# Fitting a minibinder to a helix of small and polar side chains

How do you grip a protein surface that offers so little large, oily chemistry? Our target is a DUF4845 domain-containing protein from Mariprofundus, possibly just one domain of it. The site is a helix and its surroundings, where alanines and prolines sit among charged and polar side chains. A binder must cover the small nonpolar patches while satisfying the groups around them.

The target sequence: MSASSLSAAGANERGFSMTKTLFWLMLVGFALWYGALVGQAHYTNWKVQDLFDSLPEKMGDASEAAIRARLPQLFNVMYLSPSDLPPEFQDNLVIRREGSMLEVSSSYTVVIWPLGPVQAVDEEGSYDPEQLEGMDIVRDKLRTDIEFAPYAISK

The starting binder, an 80-residue helical protein: DVHDAIHESFFLVEKAIDEVEALMEAAEGDEEAEAAVLERADRVSDASNAAYEYHHENLLNGGSDESPEALVERVKALVQ

Co-folded model of the target and the binder:
């Protein structure tokens, strides 16, 4: 019985096309997955930027100290949790108040590993490419860094 | 209970924000005092984040490993 051979022969006439279709679907699927990860990062930054743009209206004449203390409440209104932003965001956060003028800025980098996170870290827990081993080398090949610099100023 | 602890934590944070604003106004022109108030504001921000993360975990994940009493004590320590 050569039913699998007949399937293979029929698949060979269409197997070229079916193999291409499966490959193309996997490629499209990965592109959608990757696009979703990138889109999430941009959506998060859009929320941060929108918040920064709204601060003069929401905070009025509040001092830098009051703005820093209340910022988590404002993020929560935007459905933005503390873990959605890297610690770098808080480290680089600058709030400058001169009279009625309010200037707010930060910068941060979102690192995306579409195939999963790597375990290549040094003693401080920072990414160290010299520690890459095994599957992490492959995962790191598709590492994508997206830099954001949200900024707003009122007059 | 969990709801009471979350409410008390937010109350402590709101009170602490009012204190930070008052302290910053009193510290005007004193660079050392302003730096101290900014450091306190950072701790109040950390307390607010802790309360929101606890609340989020109870809404989405069915609870936190941290007891409600431990949350309130952690928030108190941060806002002091």
């Amino acid at each position: 019985m050569s039913a699998s051979s007949l399937s293979a022969a029929g698949a060979n006439e269409r197997g070229f096309s079916m193999t291409k279709t499966l490959f193309w679907l996997m490629l499209v699927g990965f592109a959608l997955w990757y696009g979703a990860l990138v889109g999430q990062a941009h959506y998060t930054n859009w929320k941060v930027q929108d918040l920064f743009d709204s601060l003069p209206e929401k905070m009025g004449d509040a001092s830098e100290a009051a703005i820093r203390a209340r910022l988590p409440q404002l993020f929560n209104v935007m459905y933005l949790s503390p873990s959605d932003l890297p610690p770098e965001f808080q480290d680089n956060l600058v709030i400058r108040r001169e009279g009625s003028m309010l200037e707010v800025s930060s910068s941060y980098t979102v690192v995306i590993w579409p195939l999963g996170p790597v375990q290549a870290v040094d003693e401080e827990g920072s990414y160290d490419p010299e520690q890459l081993e095994g599957m992490d080398i492959v995962r790191d090949k598709l590492r994508t860094d997206i830099e954001f610099a949200p900024y707003a100023i009122s007059k | 209970d969990v709801h009471d602890a979350i409410h008390e934590s937010f109350f402590l944070v709101e009170k602490a924000i009012d204190e930070v604003e008052a302290l910053m106004e009193a510290a005007e022109g004193d660079e050392e005092a302003e730096a101290a108030v900014l450091e306190r504001a950072d701790r109040v921000s950390d307390a607010s984040n802790a309360a929101y993360e606890y609340h989020h975990e109870n809404l989405l994940n069915g609870g936190s490993d941290e007891s409600p009493e431990a949350l309130v004590e952690r928030v108190k320590a941060l806002v002091q």

Every structure and binding effect here is calculated, with no measurement behind it.

The binder's first two helices face the site. Its Ile17, Val20, Met24, Leu38, Ala41 and Val44 cover the region of target Ala65 and Ala69, while its Ser48, Asn49 and Tyr52 lie around target Pro72. We compare each mutant with the parent sequence, meaning the best design so far. Mutations always belong to the binder.

## E14M + A77E

E14M + A77E is predicted to weaken binding. Binder Glu14 forms a salt bridge with target Arg70 and a hydrogen bond with Gln73, and methionine cannot replace that chemistry. Binder Ala77, on the third helix, has no lasting target contact. The mutant has no reliable pose, so the loss of polar pairing is only a plausible cause.

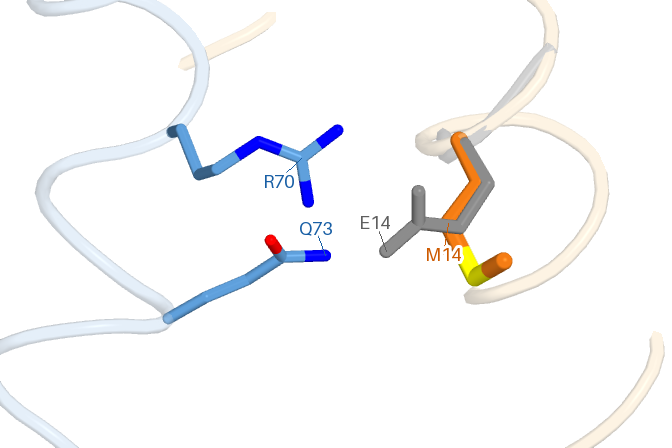
E14M overlaid on the parent's pose near Arg70 and Gln73, with the old side chain gray, the new one orange and target residues blue. Throughout, dashed lines are the polar contacts of just the one model drawn; some don't hold up in repeat predictions, and the text doesn't count them.

## D42N + H55R

With D42N + H55R, predicted binding strengthens. Asn42 only grazes target Arg68, as the aspartate did, and Arg55 brushes target Asn76, where histidine made no steady contact. Such faint contacts do not explain the gain. Both mutations enter the parent sequence.

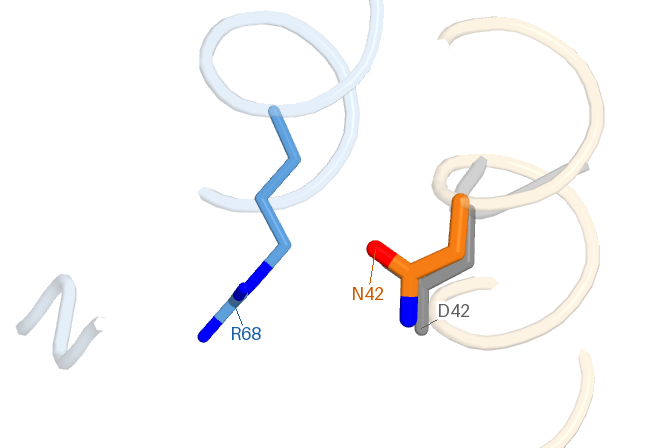
D42N beside target Arg68.

## E14W + E21I + E53S

E14W + E21I + E53S is predicted to weaken binding sharply, and no dependable pose emerges. In the parent, Glu14 pairs with target Arg70, Glu21 hydrogen-bonds to the backbone and side chain of target Ser63, and Glu53 rests on target Pro82. Stripping polar anchors from the first helix may be the main cost.

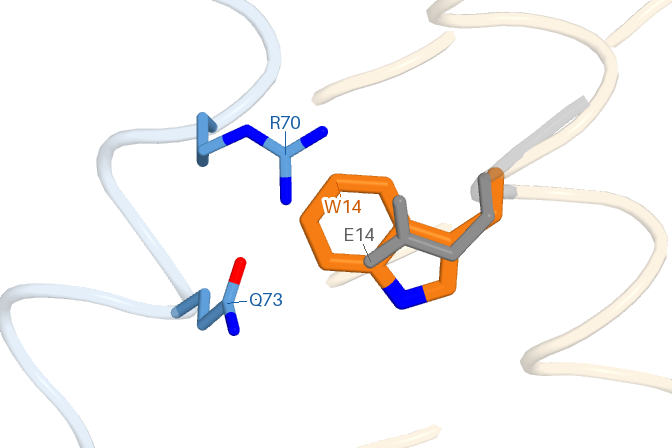
E14W overlaid on the parent's pose near target Arg70 and Gln73.

## E21D + S48P + E53H

For E21D + S48P + E53H, we see a large predicted weakening, with the pose unresolved. Aspartate shortens the reach toward target Ser63, and histidine replaces the glutamate on target Pro82. Binder Ser48 sits mid-helix against target Pro72, and a proline there, lacking a backbone NH, could distort the helix.

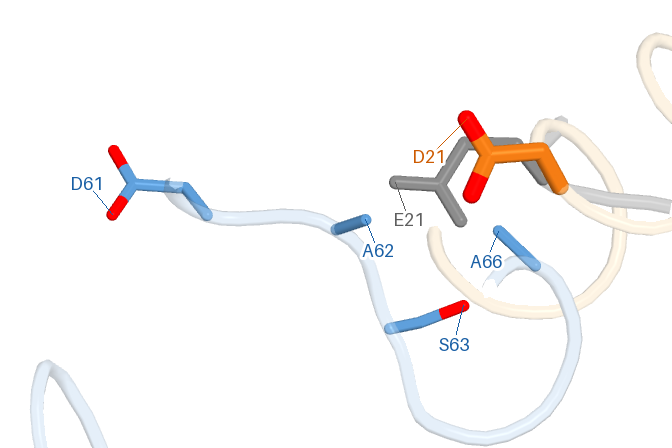
E21D overlaid on the parent's pose near target Asp61, Ala62, Ser63 and Ala66.

## E28K + L38Q

E28K + L38Q weakens predicted binding. Leu38 lies against target Glu64 and Ala65, whereas Gln38 keeps only Ala65 in this model. Loop position 28 stays clear of the target with either charge. The reduced packing may matter, but we cannot separate the mutations.

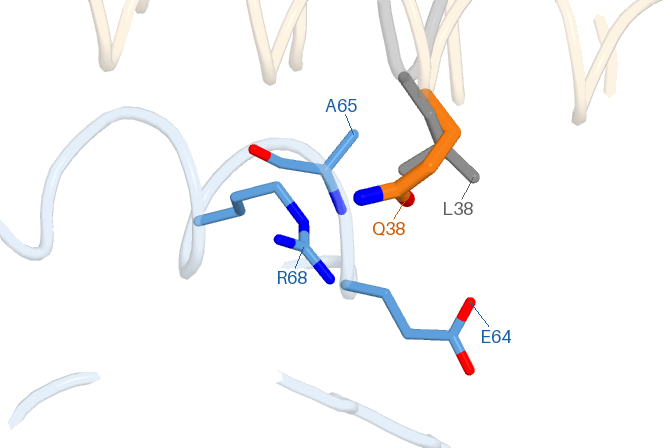
L38Q beside target Glu64, Ala65 and Arg68.

## I17L + S48V + N49R

The mutant I17L + S48V + N49R is predicted to bind far more weakly, and cannot be placed with confidence. Binder Ile17 fits against target Ala69 and Arg70, Ser48 against Pro72, and Asn49 against Pro72 and Pro82. Leucine moves the branch point, while valine and arginine add bulk, perhaps more than these close contacts allow.

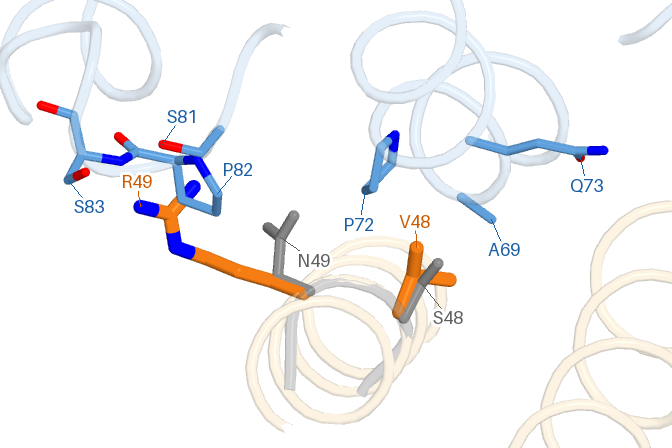
N49R and S48V overlaid on the parent's pose near target Ala69, Pro72, Gln73, Ser81, Pro82 and Ser83.

## E14Q + I17T

E14Q + I17T greatly weakens predicted binding. Glutamine removes the charge that pairs with target Arg70, and threonine shrinks the nonpolar surface covering target Ala69 and Arg70. No trustworthy pose results, but weakening neighbouring contacts together could loosen the first helix.

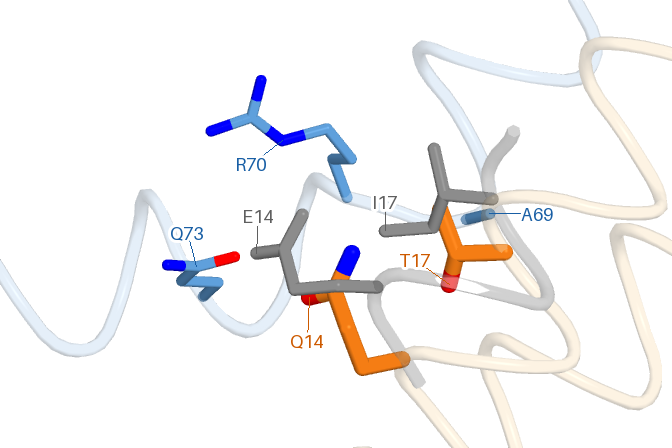
I17T and E14Q near target Ala69, Arg70 and Gln73.

## E14N + V44I + D46T

E14N + V44I + D46T is predicted to strengthen binding. Asn14 gives up the salt bridge to target Arg70 and hydrogen-bonds to Gln73, so that bridge is dispensable here. Ile44 keeps valine's contact with target Ala69, and its extra carbon may improve the fit. Position 46 makes no steady contact before or after.

Elsewhere, binder Ile17 gains target Gln73, Val20 gains Ala66, and Tyr52 gains Pro82 as Glu53 slips off it. This suggests a small reseating, which we cannot assign to one mutation. All three are carried forward.

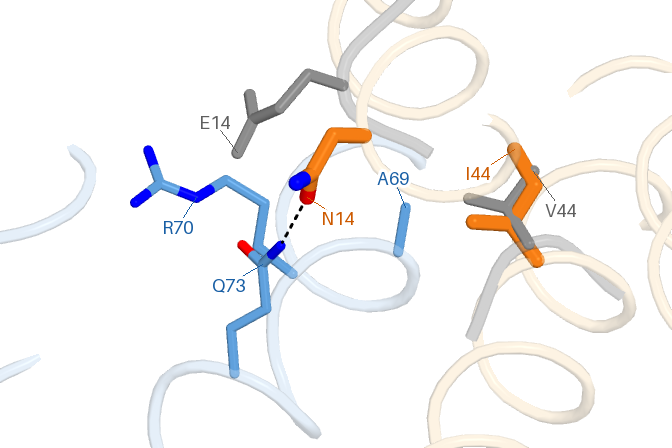
E14N and V44I near target Ala69, Arg70 and Gln73.

## E21V + N49D

Predicted binding weakens steeply with E21V + N49D, and the placement becomes uncertain. Binder Glu21 hydrogen-bonds to target Ser63 and now also touches Ala66, but valine has no polar group to offer. Aspartate at 49 would put a charge against target Pro72 and Pro82, which cannot compensate for its lost water.

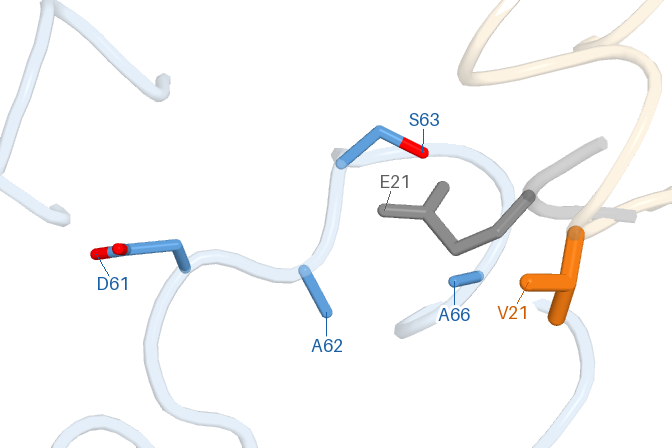
E21V overlaid on the parent's pose near target Asp61, Ala62, Ser63 and Ala66.

## L38R + A50L + H56Y

L38R + A50L + H56Y is predicted to weaken binding. Arg38 trades leucine's packing on target Glu64 and Ala65 for a salt bridge with Glu64, while positions 50 and 56 stay out of contact. Binder Asn42 gains a hydrogen bond to target Arg68, but Asn14 and Ile17 lose target Gln73. An exposed ion pair apparently does not repay these losses.

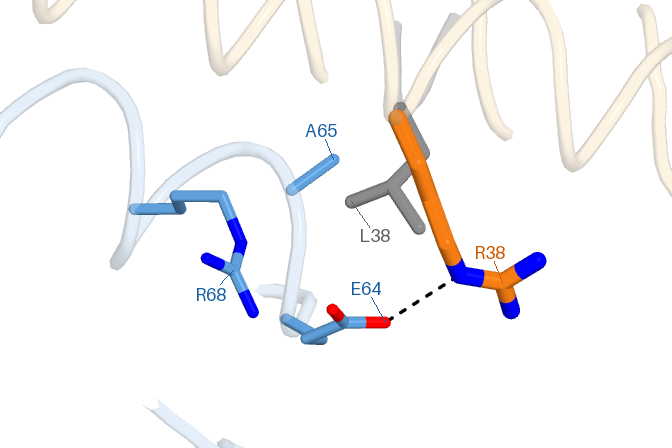
L38R beside target Glu64, Ala65 and Arg68.

## E21M + I44L + E53D

E21M + I44L + E53D brings a severe weakening of predicted binding, without a credible pose. Methionine offers length but cannot reproduce glutamate's hydrogen bonds to target Ser63, and leucine reshapes the contact with target Ala69. Binder Glu53 only skims target Pro82 and Ser83, so the other changes are likelier causes.

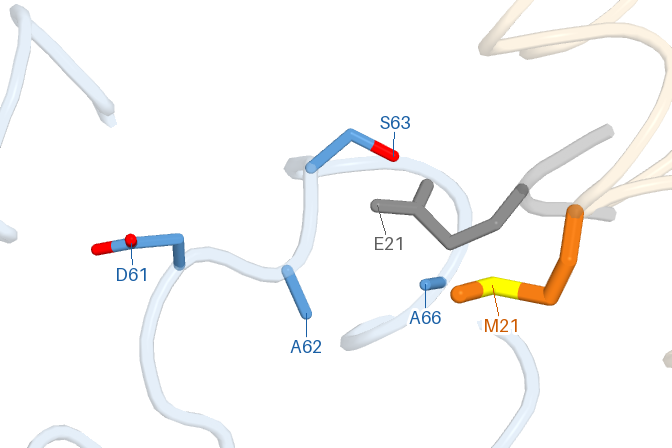
E21M overlaid on the parent's pose near target Asp61, Ala62, Ser63 and Ala66.

## L38D + A51Y + H56Y

With L38D + A51Y + H56Y, binding is predicted to weaken. Position 51 stays away from the target, but Tyr56 newly hydrogen-bonds to target Asn76 and rests on Ser81. Binder Asp18 also pairs with target Arg70, and Asn42 bonds to Arg68. Against that, Asp38 loses leucine's packing, scarcely reaching target Ala65, and brings a negative charge near Glu64, which may outweigh the additions.

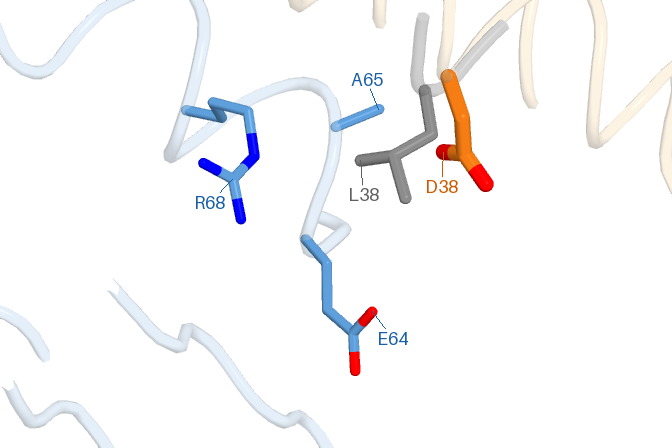
L38D beside target Glu64, Ala65 and Arg68.

## E21D + R55L

E21D + R55L weakens binding in the prediction. Asp21 still hydrogen-bonds to target Ser63, but loses its backbone and the packing on Ala66. Leu55 gives up arginine's light touch on target Asn76. The charge at 21 is unchanged, so reach seems to matter, although the change at 55 may contribute.

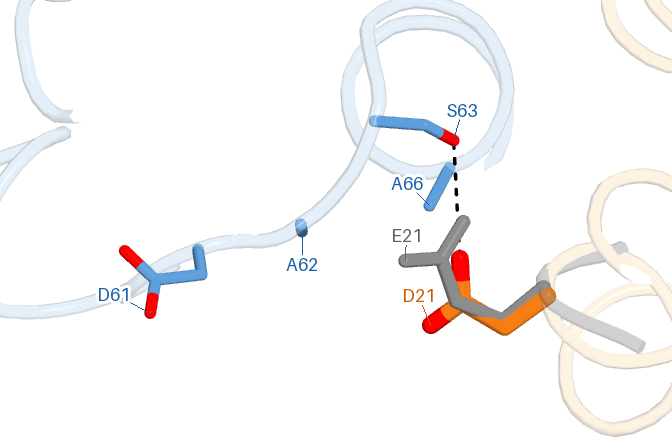
E21D near target Asp61, Ala62, Ser63 and Ala66.

## L38Q + H56N

L38Q + H56N is predicted to strengthen binding. This time Gln38 keeps leucine's packing on target Glu64 and Ala65 and adds a hydrogen bond to Glu64. Asn56 skims target Ser81 and Pro82, where histidine had no steady contact. Binder Ala41 and Asn42 settle against target Arg68, and a backbone hydrogen bond links Asn42 with target Gln90.

L38Q appeared earlier in a less favorable mutant, with a different partner mutation and parent, so its value probably depends on context. Both mutations join the parent sequence.

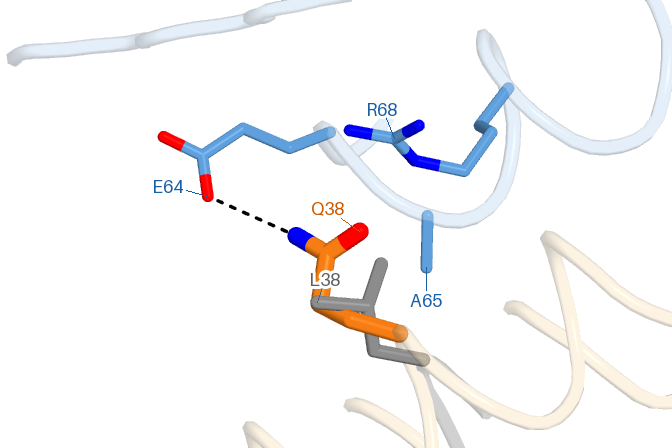
L38Q beside target Glu64, Ala65 and Arg68.

## E28K + Y54F

E28K + Y54F leaves predicted binding essentially unchanged. Neither position holds a contact with the target before or after, which fits the tolerance of a reversed charge and a missing hydroxyl. The parent sequence stays.

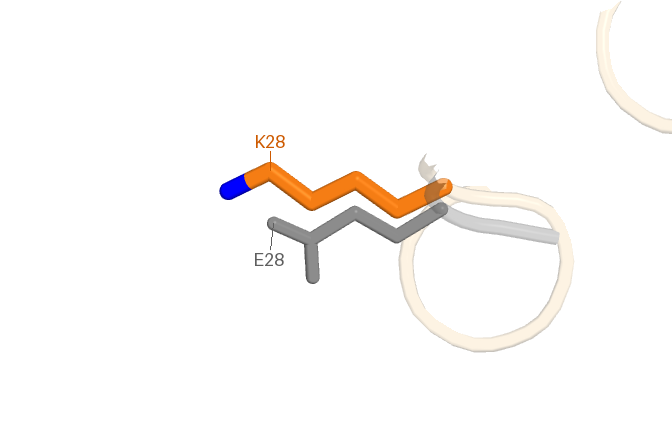
E28K, with no target residue close enough to draw.

## N42D + I44N + R55Q

N42D + I44N + R55Q is predicted to weaken binding drastically, leaving no reliable pose. In this parent, Asn42 touches target Arg68 and hydrogen-bonds to Gln90, Ile44 covers target Ala69, and Arg55 hydrogen-bonds to target Asn76. All are altered, and burying asparagine's amide against an alanine methyl may be especially costly.

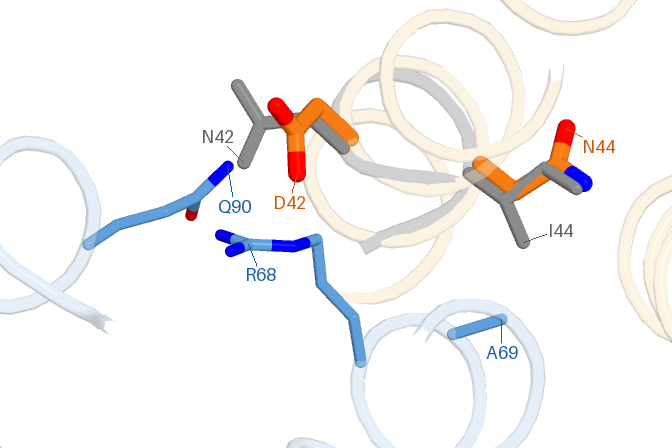
N42D and I44N overlaid on the parent's pose near target Arg68, Ala69 and Gln90.

## N14D + A41L + R55K

For N14D + A41L + R55K, predicted binding is much weaker and the pose is doubtful. Binder Ala41 sits against target Ala65 and Arg68, where leucine may not fit. The other mutations change the hydrogen-bonding partners of target Gln73 and Asn76, so crowding is only one possibility.

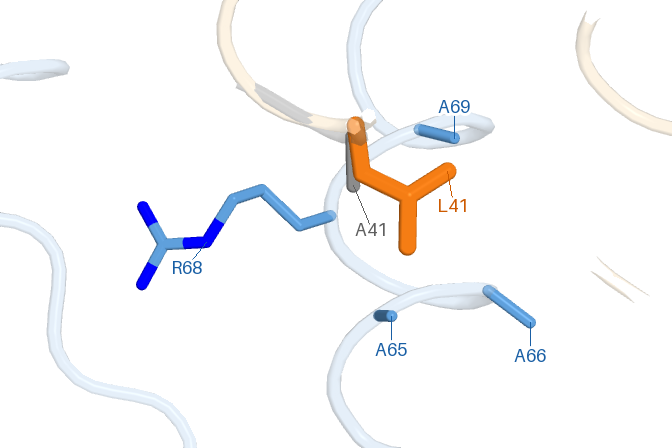
A41L overlaid on the parent's pose near target Ala65, Ala66, Arg68 and Ala69.

## I17M + E21D + R55V

I17M + E21D + R55V strongly weakens predicted binding, and yields no convincing placement. Flexible methionine replaces the branched side chain on target Ala69 and Arg70, aspartate shortens the reach to Ser63, and valine cannot hydrogen-bond to Asn76. These changes could add up across the interface.

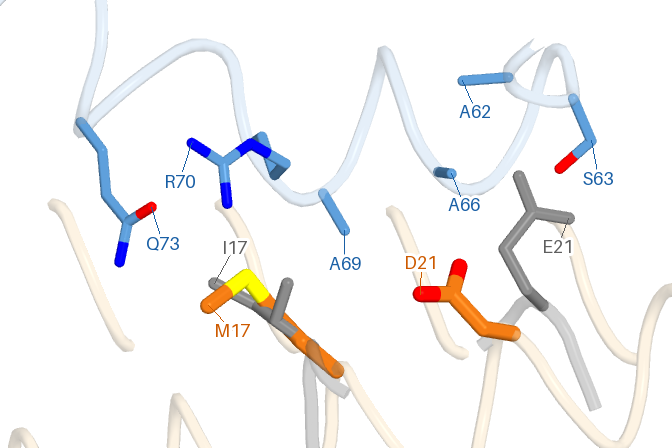
I17M and E21D overlaid on the parent's pose near target Ala62, Ser63, Ala66, Ala69, Arg70 and Gln73.

## V37H + Y52Q + E53D

V37H + Y52Q + E53D is predicted to weaken binding substantially, with no settled pose. Binder Val37 and Glu53 merely brush target Ala65 and Pro82, respectively. Tyr52, however, spreads over target Pro72, Gln73, Asn76 and Pro82. Aromatic rings pack well against prolines, so losing that broad face is the likeliest cause.

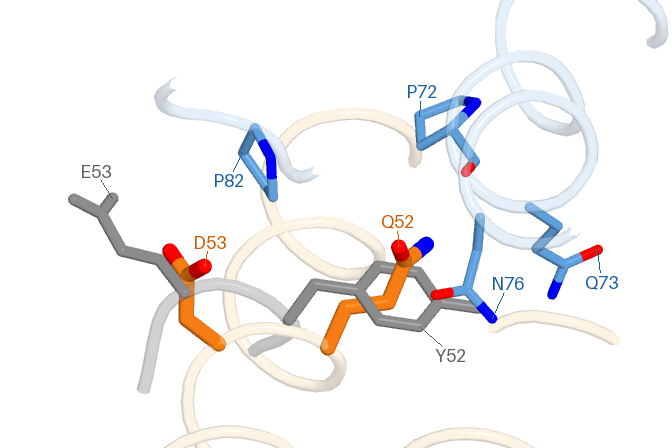
Y52Q and E53D near target Pro72, Gln73, Asn76 and Pro82.

## What this target asks of a binder

The best design carries E14N + L38Q + D42N + V44I + D46T + H55R + H56N. It is predicted to bind far more strongly than the start, with a confidently modelled interface.

Its sequence: DVHDAIHESFFLVNKAIDEVEALMEAAEGDEEAEAAVQERANRISTASNAAYEYRNENLLNGGSDESPEALVERVKALVQ

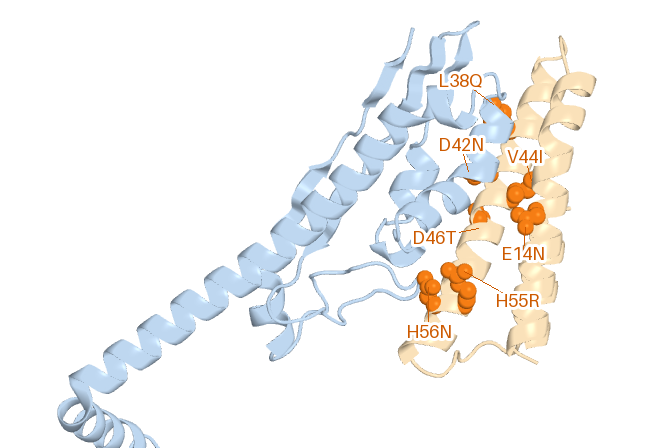
The final complex, with the target pale blue, the binder pale orange and side chains that differ from the start as orange spheres.

Because the mutations came in groups, preferences at single positions remain inferences. The predictions favor a closely fitted nonpolar centre, with binder Ile17 and Ile44 on target Ala69, and Val20, Met24 and a small Ala41 around target Ala65. Over target Pro72, they favor compact Ser45, Ser48 and Asn49 beside the aromatic Tyr52.

Around that centre, they favor hydrogen-bonding side chains of the right length. Binder Glu21 reaches target Ser63, and every mutant replacing it fares worse. Binder Asn14 meets target Gln73, Gln38 both packs on and bonds to Glu64, and Arg55 reaches Asn76. Binder Asn42, Thr46 and Asn49 all hydrogen-bond to target Gln90.

The predictions argue against added bulk at binder positions 41, 48 and 49, proline within the second helix, polar replacements at 17, 44 and 52, and a charge at 38 that sacrifices packing. Above all, they favor polar contacts that preserve the close fit over the target's alanines and prolines.